The binder covers a surface of ribosome maturation factor RimM, from Terriglobia, that is made up of an exposed strand, a neighbouring patch of aromatic and aliphatic side chains, and the loops on either side. It is a nanobody, and both chains are numbered sequentially, without an antibody numbering scheme. All structures here are predicted, and every verdict on binding is computed from them rather than measured.

Target sequence: MPEPGWIVLAQVERSRGRRGEVLARNYTAGPQRFQGLTVTLFPGQVERRVESAWDHDGRLVLKLEGVDSISAAEQLRGCEVCVPKQARIPAGEGEYFYSDLVGFELTDFESGEQIGVVDGWSETGGPVLLEAGEVLVPFAASIIRDIDAAARRIRVTLPEGLRELNQ

Starting binder sequence: EVQLVESGGGLVQTGDSLRLSCAASGSISSSDEMAWFRQAPGKQRELVARVLSPIFKLYADFAKVRFTISRDTAKQTVYLQMSSLRPEDTAVYYCAVRKDGREYWGQGTQVTVSS

Folding the sequences together gives this model.
Amino acid sequence: MPEPGWIVLAQVERSRGRRGEVLARNYTAGPQRFQGLTVTLFPGQVERRVESAWDHDGRLVLKLEGVDSISAAEQLRGCEVCVPKQARIPAGEGEYFYSDLVGFELTDFESGEQIGVVDGWSETGGPVLLEAGEVLVPFAASIIRDIDAAARRIRVTLPEGLRELNQ
Amino acid sequence: EVQLVESGGGLVQTGDSLRLSCAASGSISSSDEMAWFRQAPGKQRELVARVLSPIFKLYADFAKVRFTISRDTAKQTVYLQMSSLRPEDTAVYYCAVRKDGREYWGQGTQVTVSS
């Protein structure tokens, strides 16, 4: 049983395949939540990187780094696949978590001028606002032109009235 | 004018999955925002997830592991797939659309997760 502060993402049911894959019950929204993730296996508290994850007939298949044989995979039967409560969870293409946008650079789409770096967001009483210091940028389709996750950059077009948004 | 009808809620057990649907009547374009919110008894309504366009989906942190939002623009429908449900997910789930600066809300669908 994992200690408090862990989230169970899956439970290994048995080995699958000659390369050491495992078949698991998936507790997450889908295999995309495992891509490139470092997980901790219980019992034993062994860390493993997920090399690949996919769905097979409604069941999760995982290939874990360092688990490369049927016998190694079979030793994982019954293990819980966990991450720390605060772990960063992979998003699918086009998917973003608000907390993951912290640290993204906001730039003007037309000029390339840096507006700020996202340090939070707000939902109080109105549309979602990205916060970058004292600048508030509505997270809306008419304003957000592009999100480049690799460059950690959000390009926006701010109407003239919104350039004057400060607290 | 836009009217929203949620469906798919119900009583389920811990560990179950549910798919909520929200069908919109009236004219909605792919640039209109659709979202799911939830409100537990005695709590304030909170965002679950939002779709701004086919390209952008945003999730609240509590939803990032177990929930997926999707949209079928042709059917004017937004979905919330909820996996591995827990008792703390018990709430009324509301669909919302933001169109032309106005927000439209459904009446909600109850999700109850028993221990």
């Amino acid at each position: 049983m994992p200690e408090p502060g862990w989230i169970v993402l899956a439970q290994v049911e048995r080995s699958r395949g000659r390369r050491g894959e495992v078949l698991a019950r998936n507790y997450t929204a889908g295999p995309q939540r495992f891509q490139g993730l470092t997980v901790t296996l219980f019992p034993g508290q062994v860390e493993r990187r997920v090399e690949s994850a996919w769905d097979h007939d409604g069941r999760l298949v995982l290939k874990l780094e360092g688990v490369d044989s049927i016998s190694a995979a079979e030793q994982l039967r019954g293990c819980e696949v966990c991450v720390p409560k605060q772990a960063r969870i992979p998003a699918g293409e086009g998917e973003y978590f608000y907390s993951d946008l912290v640290g993204f650079e906001l730039t003007d789409f037309e000029s390339g001028e840096q507006i700020g770096v996202v340090d939070g967001w707000s939902e109080t009483g109105g549309p979602v606002l990205l916060e970058a210091g004292e600048v508030l940028v509505p997270f809306a389709a008419s304003i957000i032109r592009d999100i480049d996750a690799a460059a950690r950059r959000i390009r926006v077009t701010l109407p003239e009235g919104l350039r004057e948004l400060n607290q | 004018e836009v009217q929203l009808v949620e469906s798919g809620g119900g009583l389920v057990q811990t560990g179950d999955s549910l798919r909520l649907s929200c069908a919109a009547s009236g004219s909605i374009s792919s640039s209109d925002e659709m979202a799911w919110f939830r409100q537990a008894p005695g709590k304030q309504r909170e965002l679950v997830a939002r779709v701004l366009s086919p390209i952008f989906k945003l999730y609240a942190d509590f939803a990032k592991v177990r929930f997926t939002i999707s949209r079928d623009t042709a059917k004017q429908t937004v979905y919330l797939q909820m996996s591995s449900l827990r008792p703390e997910d018990t709430a009324v789930y509301y669909c919302a659309v933001r169109k032309d600066g106005r927000e439209y809300w459904g009446q909600g669908t109850q999700v109850t997760v028993s221990s």

In the starting model, CDR2 runs alongside the target strand, with binder Lys57 and Tyr59 forming backbone hydrogen bonds to target Gly94, Tyr96 and Tyr98. Binder Leu52, Phe56 and Leu58 cover the patch around target Tyr96, Tyr98, Phe139 and Ile147, while framework residues reach target Tyr27 to Ala29 and Ser99. Each round makes one or more replacements in the reference, the best design so far, which is initially the starting binder.

Round 1 introduces K57R+L58N+Y59F, which is expected to make the binder looser than the reference. In the reference, binder Leu58 lies against target Tyr96, Tyr98 and Phe139, and binder Lys57 and Tyr59 both touch target Glu95, the tyrosine also through a hydrogen bond. The variant cannot be placed reliably. A polar asparagine among aromatic rings is a plausible cost, although the replacements are not tested separately.

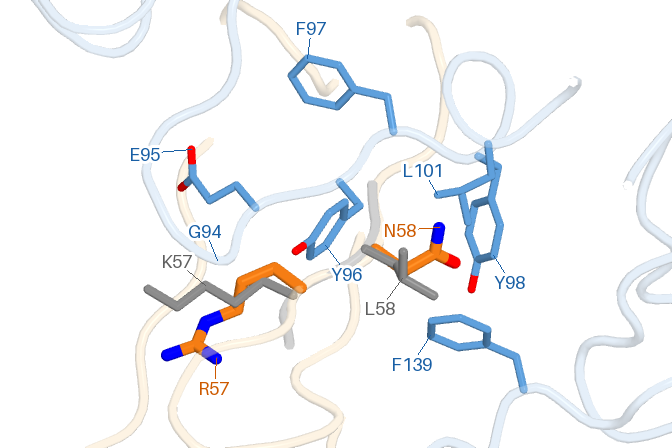
L58N and K57R are overlaid on the reference pose near target Glu95, Tyr96, Tyr98 and Phe139, with old side chains gray, new ones orange and target residues blue. The close-ups each come from a single predicted structure, whose polar contacts are dashed; the description keeps to bonds found in a majority of the models.

For F56L+L58A+Y59Q, in round 2, the predicted change in binding is a decrease. Binder Phe56 had rested on target Tyr96, Ile144 and Ile147, binder Leu58 on the aromatic patch, and binder Tyr59 on target Glu95 and Phe97. No dependable arrangement emerges for the variant, perhaps because so much nonpolar surface is removed at once.

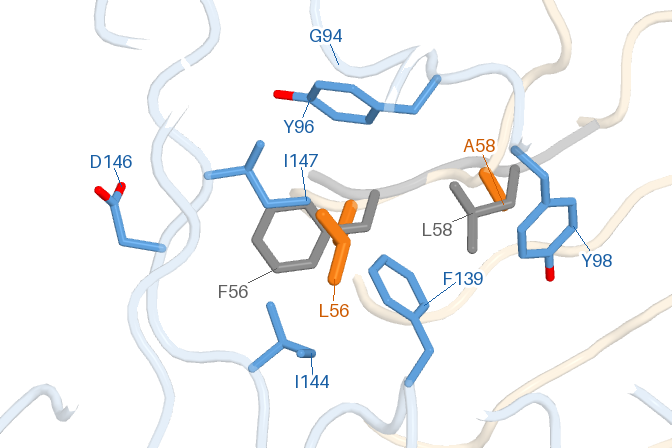
F56L and L58A are overlaid on the reference pose beside target Tyr96, Phe139, Ile144 and Ile147.

In round 3, R98N is predicted to leave binding about unchanged, and the starting design remains the reference. Binder Arg98, in CDR3, only grazes target Pro127, and the asparagine brushes target Gly125 to Pro127 just as lightly. So marginal a contact seems to offer little to gain or lose by this exchange.

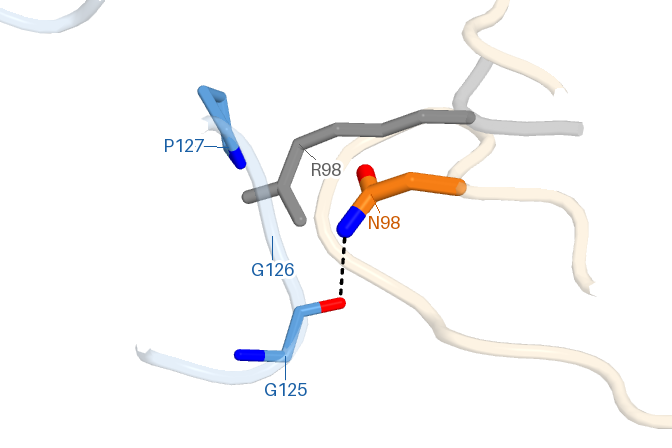
R98N is shown with target Gly125, Gly126 and Pro127.

Were the binder to take on I55Q+K57R+L58F, as it does in round 4, the modelled result would be improved binding. Binder Arg57 keeps the backbone pairing of the lysine and adds a hydrogen bond to the backbone of target Glu93. Binder Phe58 retains target Tyr98 and Phe139 and trades Tyr96 for Leu101. Binder position 55 stays peripheral, and binder Phe37 gains a contact with target Glu123. The added bond suits the long, donor-rich arginine side chain, but the gain belongs to the set, which is carried forward as the new reference.

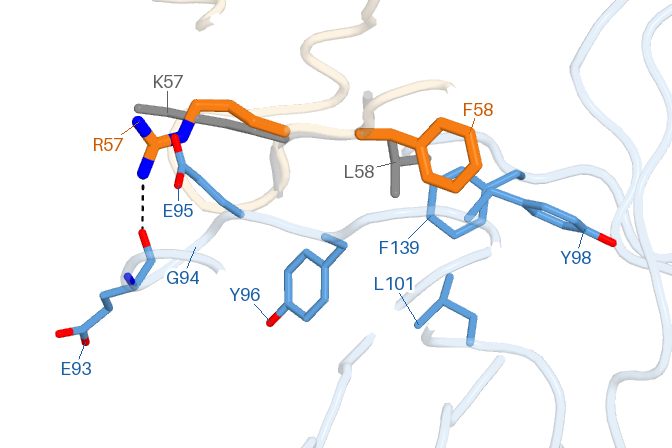
L58F and K57R are shown with target Glu93, Tyr98, Leu101 and Phe139.

Round 5 brings F56H+R57K, for which the computed binding outlook is negative. Binder Phe56 had touched target Tyr96 and Ile147, and binder Arg57 had bonded to target Glu93. The variant's own contacts are uncertain. Histidine may be too polar for this site, and the return to lysine may forfeit the added hydrogen bond.

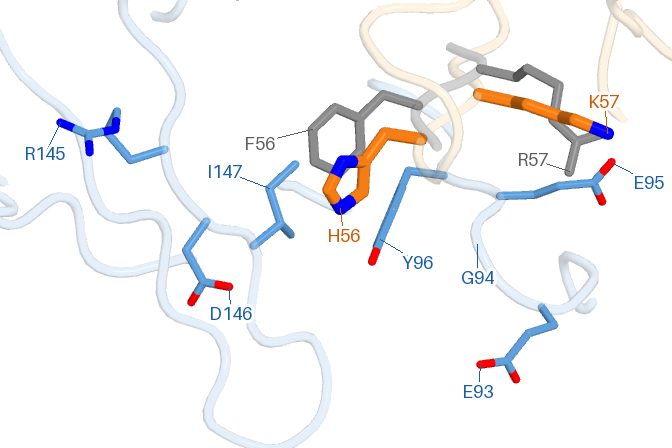
R57K and F56H are shown with target Glu93, Glu95, Tyr96 and Ile147.

In round 6, F58T is predicted to be very harmful to binding. The ring that met target Tyr98, Leu101 and Phe139 is gone, and the model finds no convincing placement. This single replacement shows the sensitivity of binder position 58, where threonine is probably too small and polar to cover the hydrophobic patch.

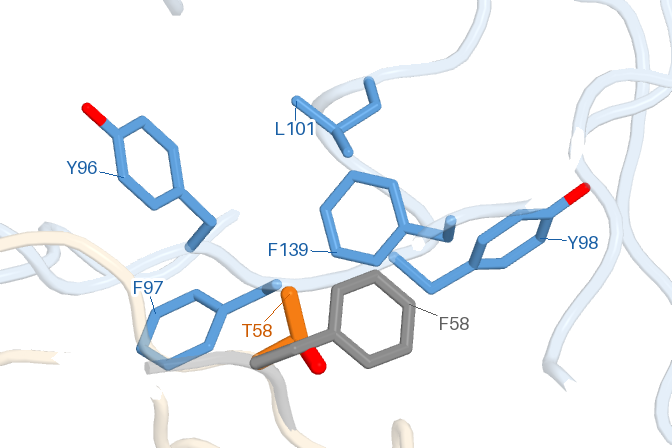
F58T is overlaid on the reference pose among target Tyr96, Tyr98, Leu101 and Phe139.

Round 7 introduces E33D+Y59L, which is expected to make the binder much tighter than the reference. Binder Leu59 gives up the tyrosine's hydrogen bond to target Glu95 but keeps the backbone pairing and still lies against target Glu95 and Phe97. Binder Thr68 now bonds to that glutamate and touches target Ala29. Binder Glu33 had contacted target Ala140 and bonded to the backbone of Ala141, whereas the shorter aspartate only skims this loop, and binder Phe37 leaves target Glu123. The smaller leucine may let the framework settle closer, though the contacts do not readily explain so large a gain. Both replacements enter the reference.

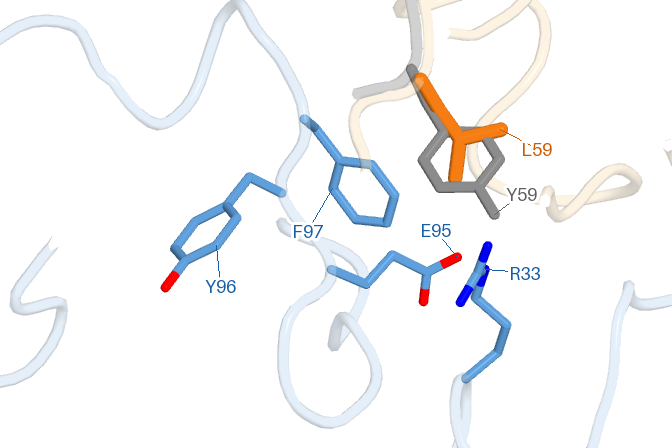
Y59L is shown with target Arg33, Glu95, Tyr96 and Phe97.

For S31E+E103L, in round 8, the predicted change in binding is a large decrease. Binder Ser31 had only a glancing contact with target Ala141, as did binder Glu103 with target Gly125 to Pro127, and the variant has no trustworthy pose. Both replacements alter charge at the rim, but such light contacts leave the size of the loss unexplained.

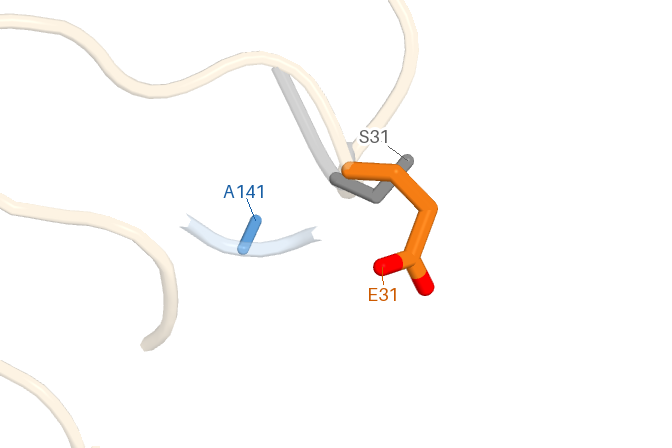
S31E is overlaid on the reference pose next to target Ala141.

Against the reference, S31T+L59P in round 9 is predicted to give a far poorer binder. No reliable complex is obtained. Binder Ser31 is peripheral, whereas binder Leu59 pairs with the backbone of target Tyr96 and Tyr98. Proline lacks an amide hydrogen and fits poorly within a paired strand, making it the likelier cause, although the threonine may contribute.

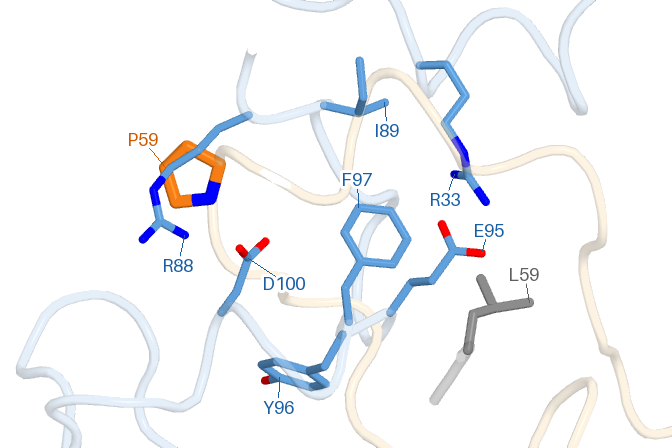
L59P is overlaid on the reference pose beside target Glu95, Tyr96 and Phe97.

With D33F+F58Y, in round 10, the modelled result is a large loss of binding. In the reference, binder Phe58 is surrounded by target Tyr96, Tyr98, Leu101, Phe139 and Ile147, while binder Asp33 skirts target Phe139 to Ala141. The variant's position is unresolved. Burying a hydroxyl in the patch could be costly, and so could crowding the loop with a phenyl ring.

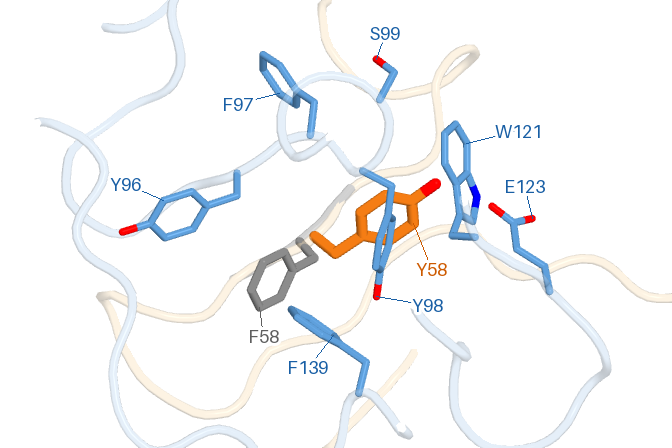
F58Y is overlaid on the reference pose near target Tyr96, Tyr98, Trp121 and Phe139.

Round 11 brings F58I, for which the computed binding outlook is positive. Binder Ile58 keeps target Tyr96, Tyr98 and Phe139, releases Leu101 and Ile147, and adds Phe97. Elsewhere, binder Asp33 closes onto target Ala141, and binder Leu47 onto target Val128. Isoleucine and threonine share a branched shape that favors strands, so their opposite outcomes suggest that nonpolar bulk matters here and that a ring is unnecessary. This variant becomes the reference.

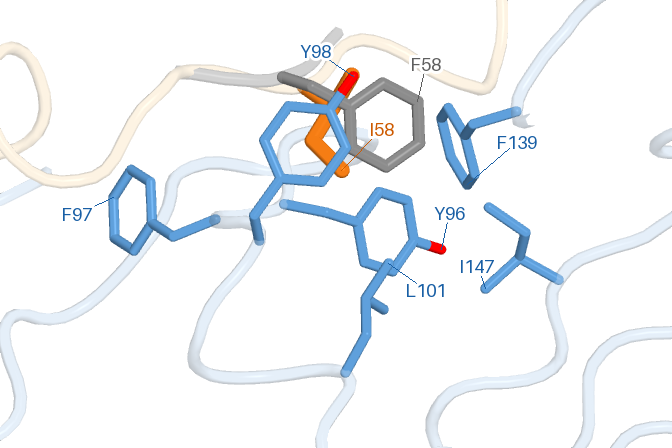
F58I is shown with target Tyr96, Phe97, Tyr98 and Phe139.

In round 12, F56M is predicted to benefit binding. The phenylalanine had touched target Tyr96, Asp146 and Ile147. Binder Met56 leaves the tyrosine, extends along target Ile144, Arg145, Asp146 and Ile147, and makes a backbone hydrogen bond with target Gly94. Binder Arg50 also reaches target Pro127, while binder Leu47 loses target Val128. A flexible nonpolar chain may follow this surface better than a rigid ring does. The replacement is kept in the reference.

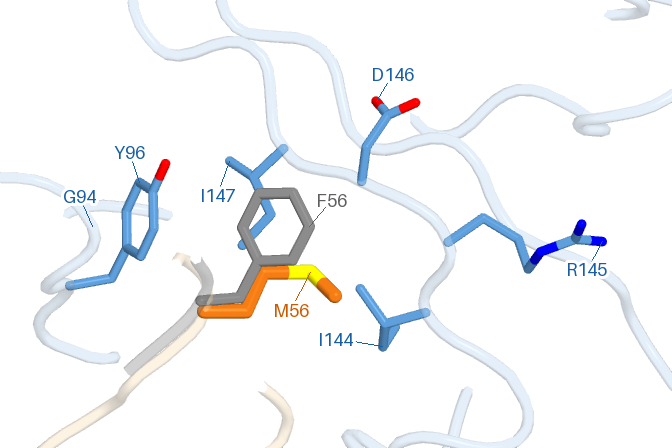
F56M is shown with target Gly94, Tyr96 and Ile144 to Ile147.

Round 13 introduces S31A+L52F+I58V, which is expected to make the binder looser. Binder Phe52 stays on target Phe139 to Ala141 but lacks the leucine's contact with Ile144, binder Val58 no longer reaches target Phe97, and binder Ala31 remains marginal. Binder Met56 loses target Arg145 and Asp146, and binder Arg50 loses target Pro127. A new salt bridge between binder Arg57 and target Glu95 apparently fails to offset the thinner packing.

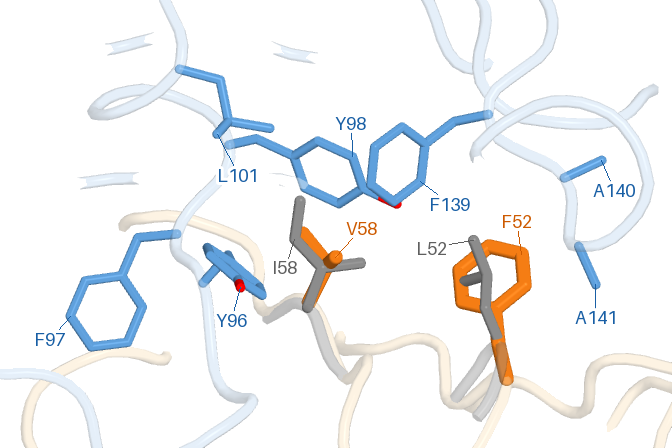
I58V and L52F are shown with target Tyr96, Phe97, Tyr98 and Phe139 to Ala141.

For R57L, in round 14, the predicted change in binding is a large decrease. Binder Arg57 had lain along target Glu95 and bonded to the backbone of Glu93, and the variant cannot be positioned with confidence. Leucine could in principle keep the backbone pairing, so the loss probably reflects the removal of a positive, hydrogen-bonding side chain beside these acidic residues.

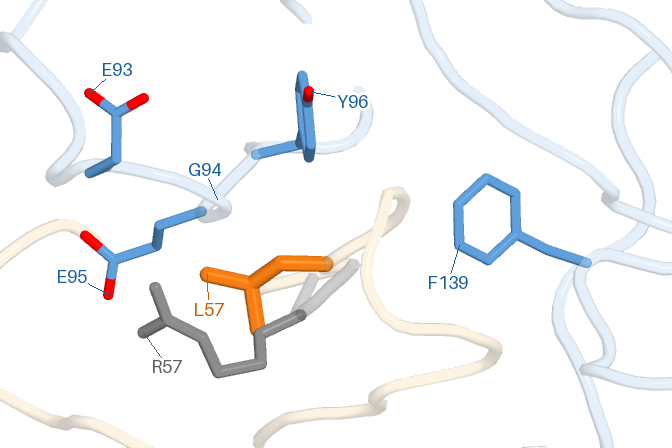
R57L is overlaid on the reference pose beside target Glu93 to Tyr96.

Against the reference, L52F+L59Y in round 15 is predicted to give a much poorer binder. Binder Phe52 loses the leucine's contacts with target Ala140 and Ile144. Binder Tyr59 makes the same contacts as Leu59, without recovering its original hydrogen bond to target Glu95. As in round 13, binder Arg50 and Met56 shed contacts and binder Arg57 gains the salt bridge, though here binder Met56 also picks up target Tyr96, and binder Leu47 target Val128. The recurring pattern suggests that the ring at binder position 52 shifts the interface, but neither round isolates it.

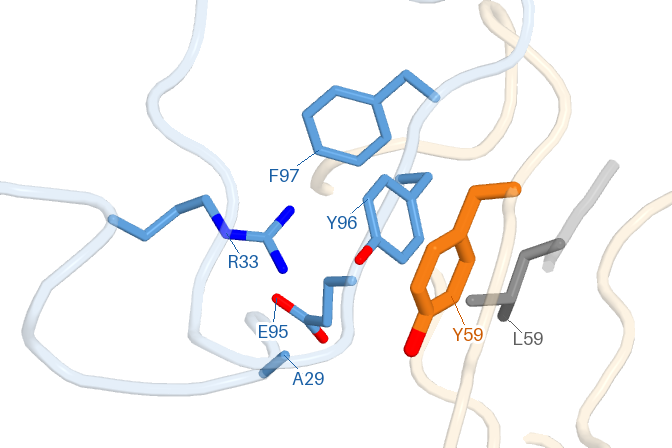
L59Y is shown with target Ala29, Arg33, Glu95 and Phe97.

Were the binder to adopt S31V+L52G+R98Y, as in round 16, a large loss of binding would be expected. In the reference, binder Leu52 covers target Phe139 to Ala141 and Ile144, binder Arg98 rests on target Pro127, and binder Ser31 sits at the rim. The variant yields no credible pose. Glycine removes the leucine side chain and loosens the backbone, a plausible cause that cannot be separated from the accompanying replacements.

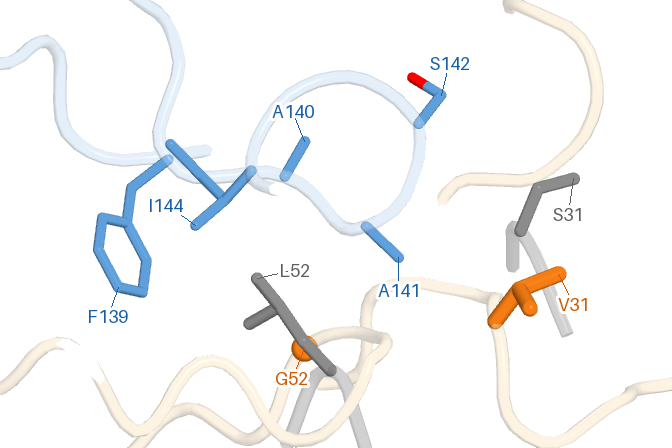
L52G and S31V are overlaid on the reference pose near target Phe139 to Ser142 and Ile144.

Round 17 brings D33K, for which the computed binding outlook is strongly negative. Binder Asp33 sits against target Ala141 and hydrogen-bonds to its backbone, whereas the lysine variant has no well-defined placement. Glutamate also made such a bond in the starting design, which suggests that this loop suits an acceptor, a role that a long, positively charged lysine cannot fill.

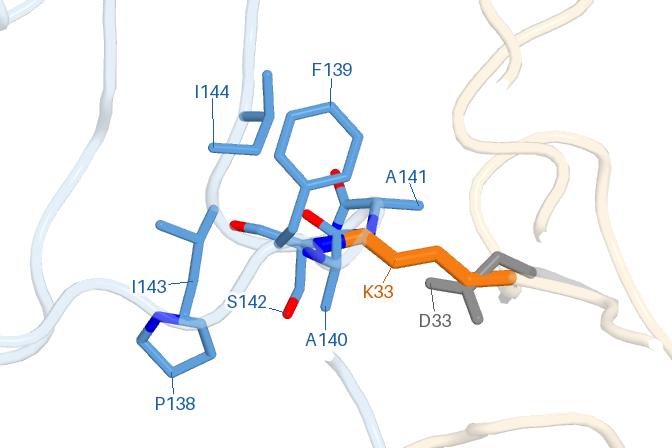
D33K is overlaid on the reference pose beside target Pro138 to Ile144.

The best design overall is that of round 12, which carries E33D+I55Q+F56M+K57R+L58I+Y59L relative to the start. It is predicted to bind far better than the starting nanobody, and its interface is modelled with confidence.

Final binder sequence: EVQLVESGGGLVQTGDSLRLSCAASGSISSSDDMAWFRQAPGKQRELVARVLSPQMRILADFAKVRFTISRDTAKQTVYLQMSSLRPEDTAVYYCAVRKDGREYWGQGTQVTVSS

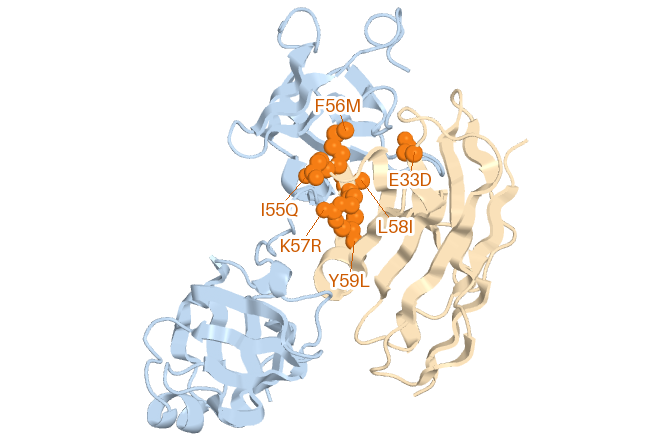
The whole final complex is shown with the target pale blue, the binder pale orange and the side chains that differ from the start as orange spheres.

On this target, the predictions favor a binder whose residues 56 to 59 pair with the backbone of target Gly94 to Tyr98. They prefer a flexible nonpolar methionine at binder position 56, reaching target Ile144 to Ile147, and arginine at binder position 57, beside target Glu93 and Glu95. Binder position 58 calls for a substantial hydrophobic side chain against the aromatic patch, with isoleucine ahead of phenylalanine. Leucine is favored at binder positions 52 and 59, though only on the evidence of combined replacements, and an acidic residue at binder position 33 suits the backbone of target Ala141. Binder framework residues, including Asp61, Lys64, Val65 and Thr68, extend the interface but are never varied.

The predictions most clearly disfavor threonine at binder position 58, leucine at 57 and lysine at 33, each very damaging alone. With less certainty, they also argue against other polar or small residues at binder position 58, histidine at 56, proline in the paired strand, and either glycine or phenylalanine at 52.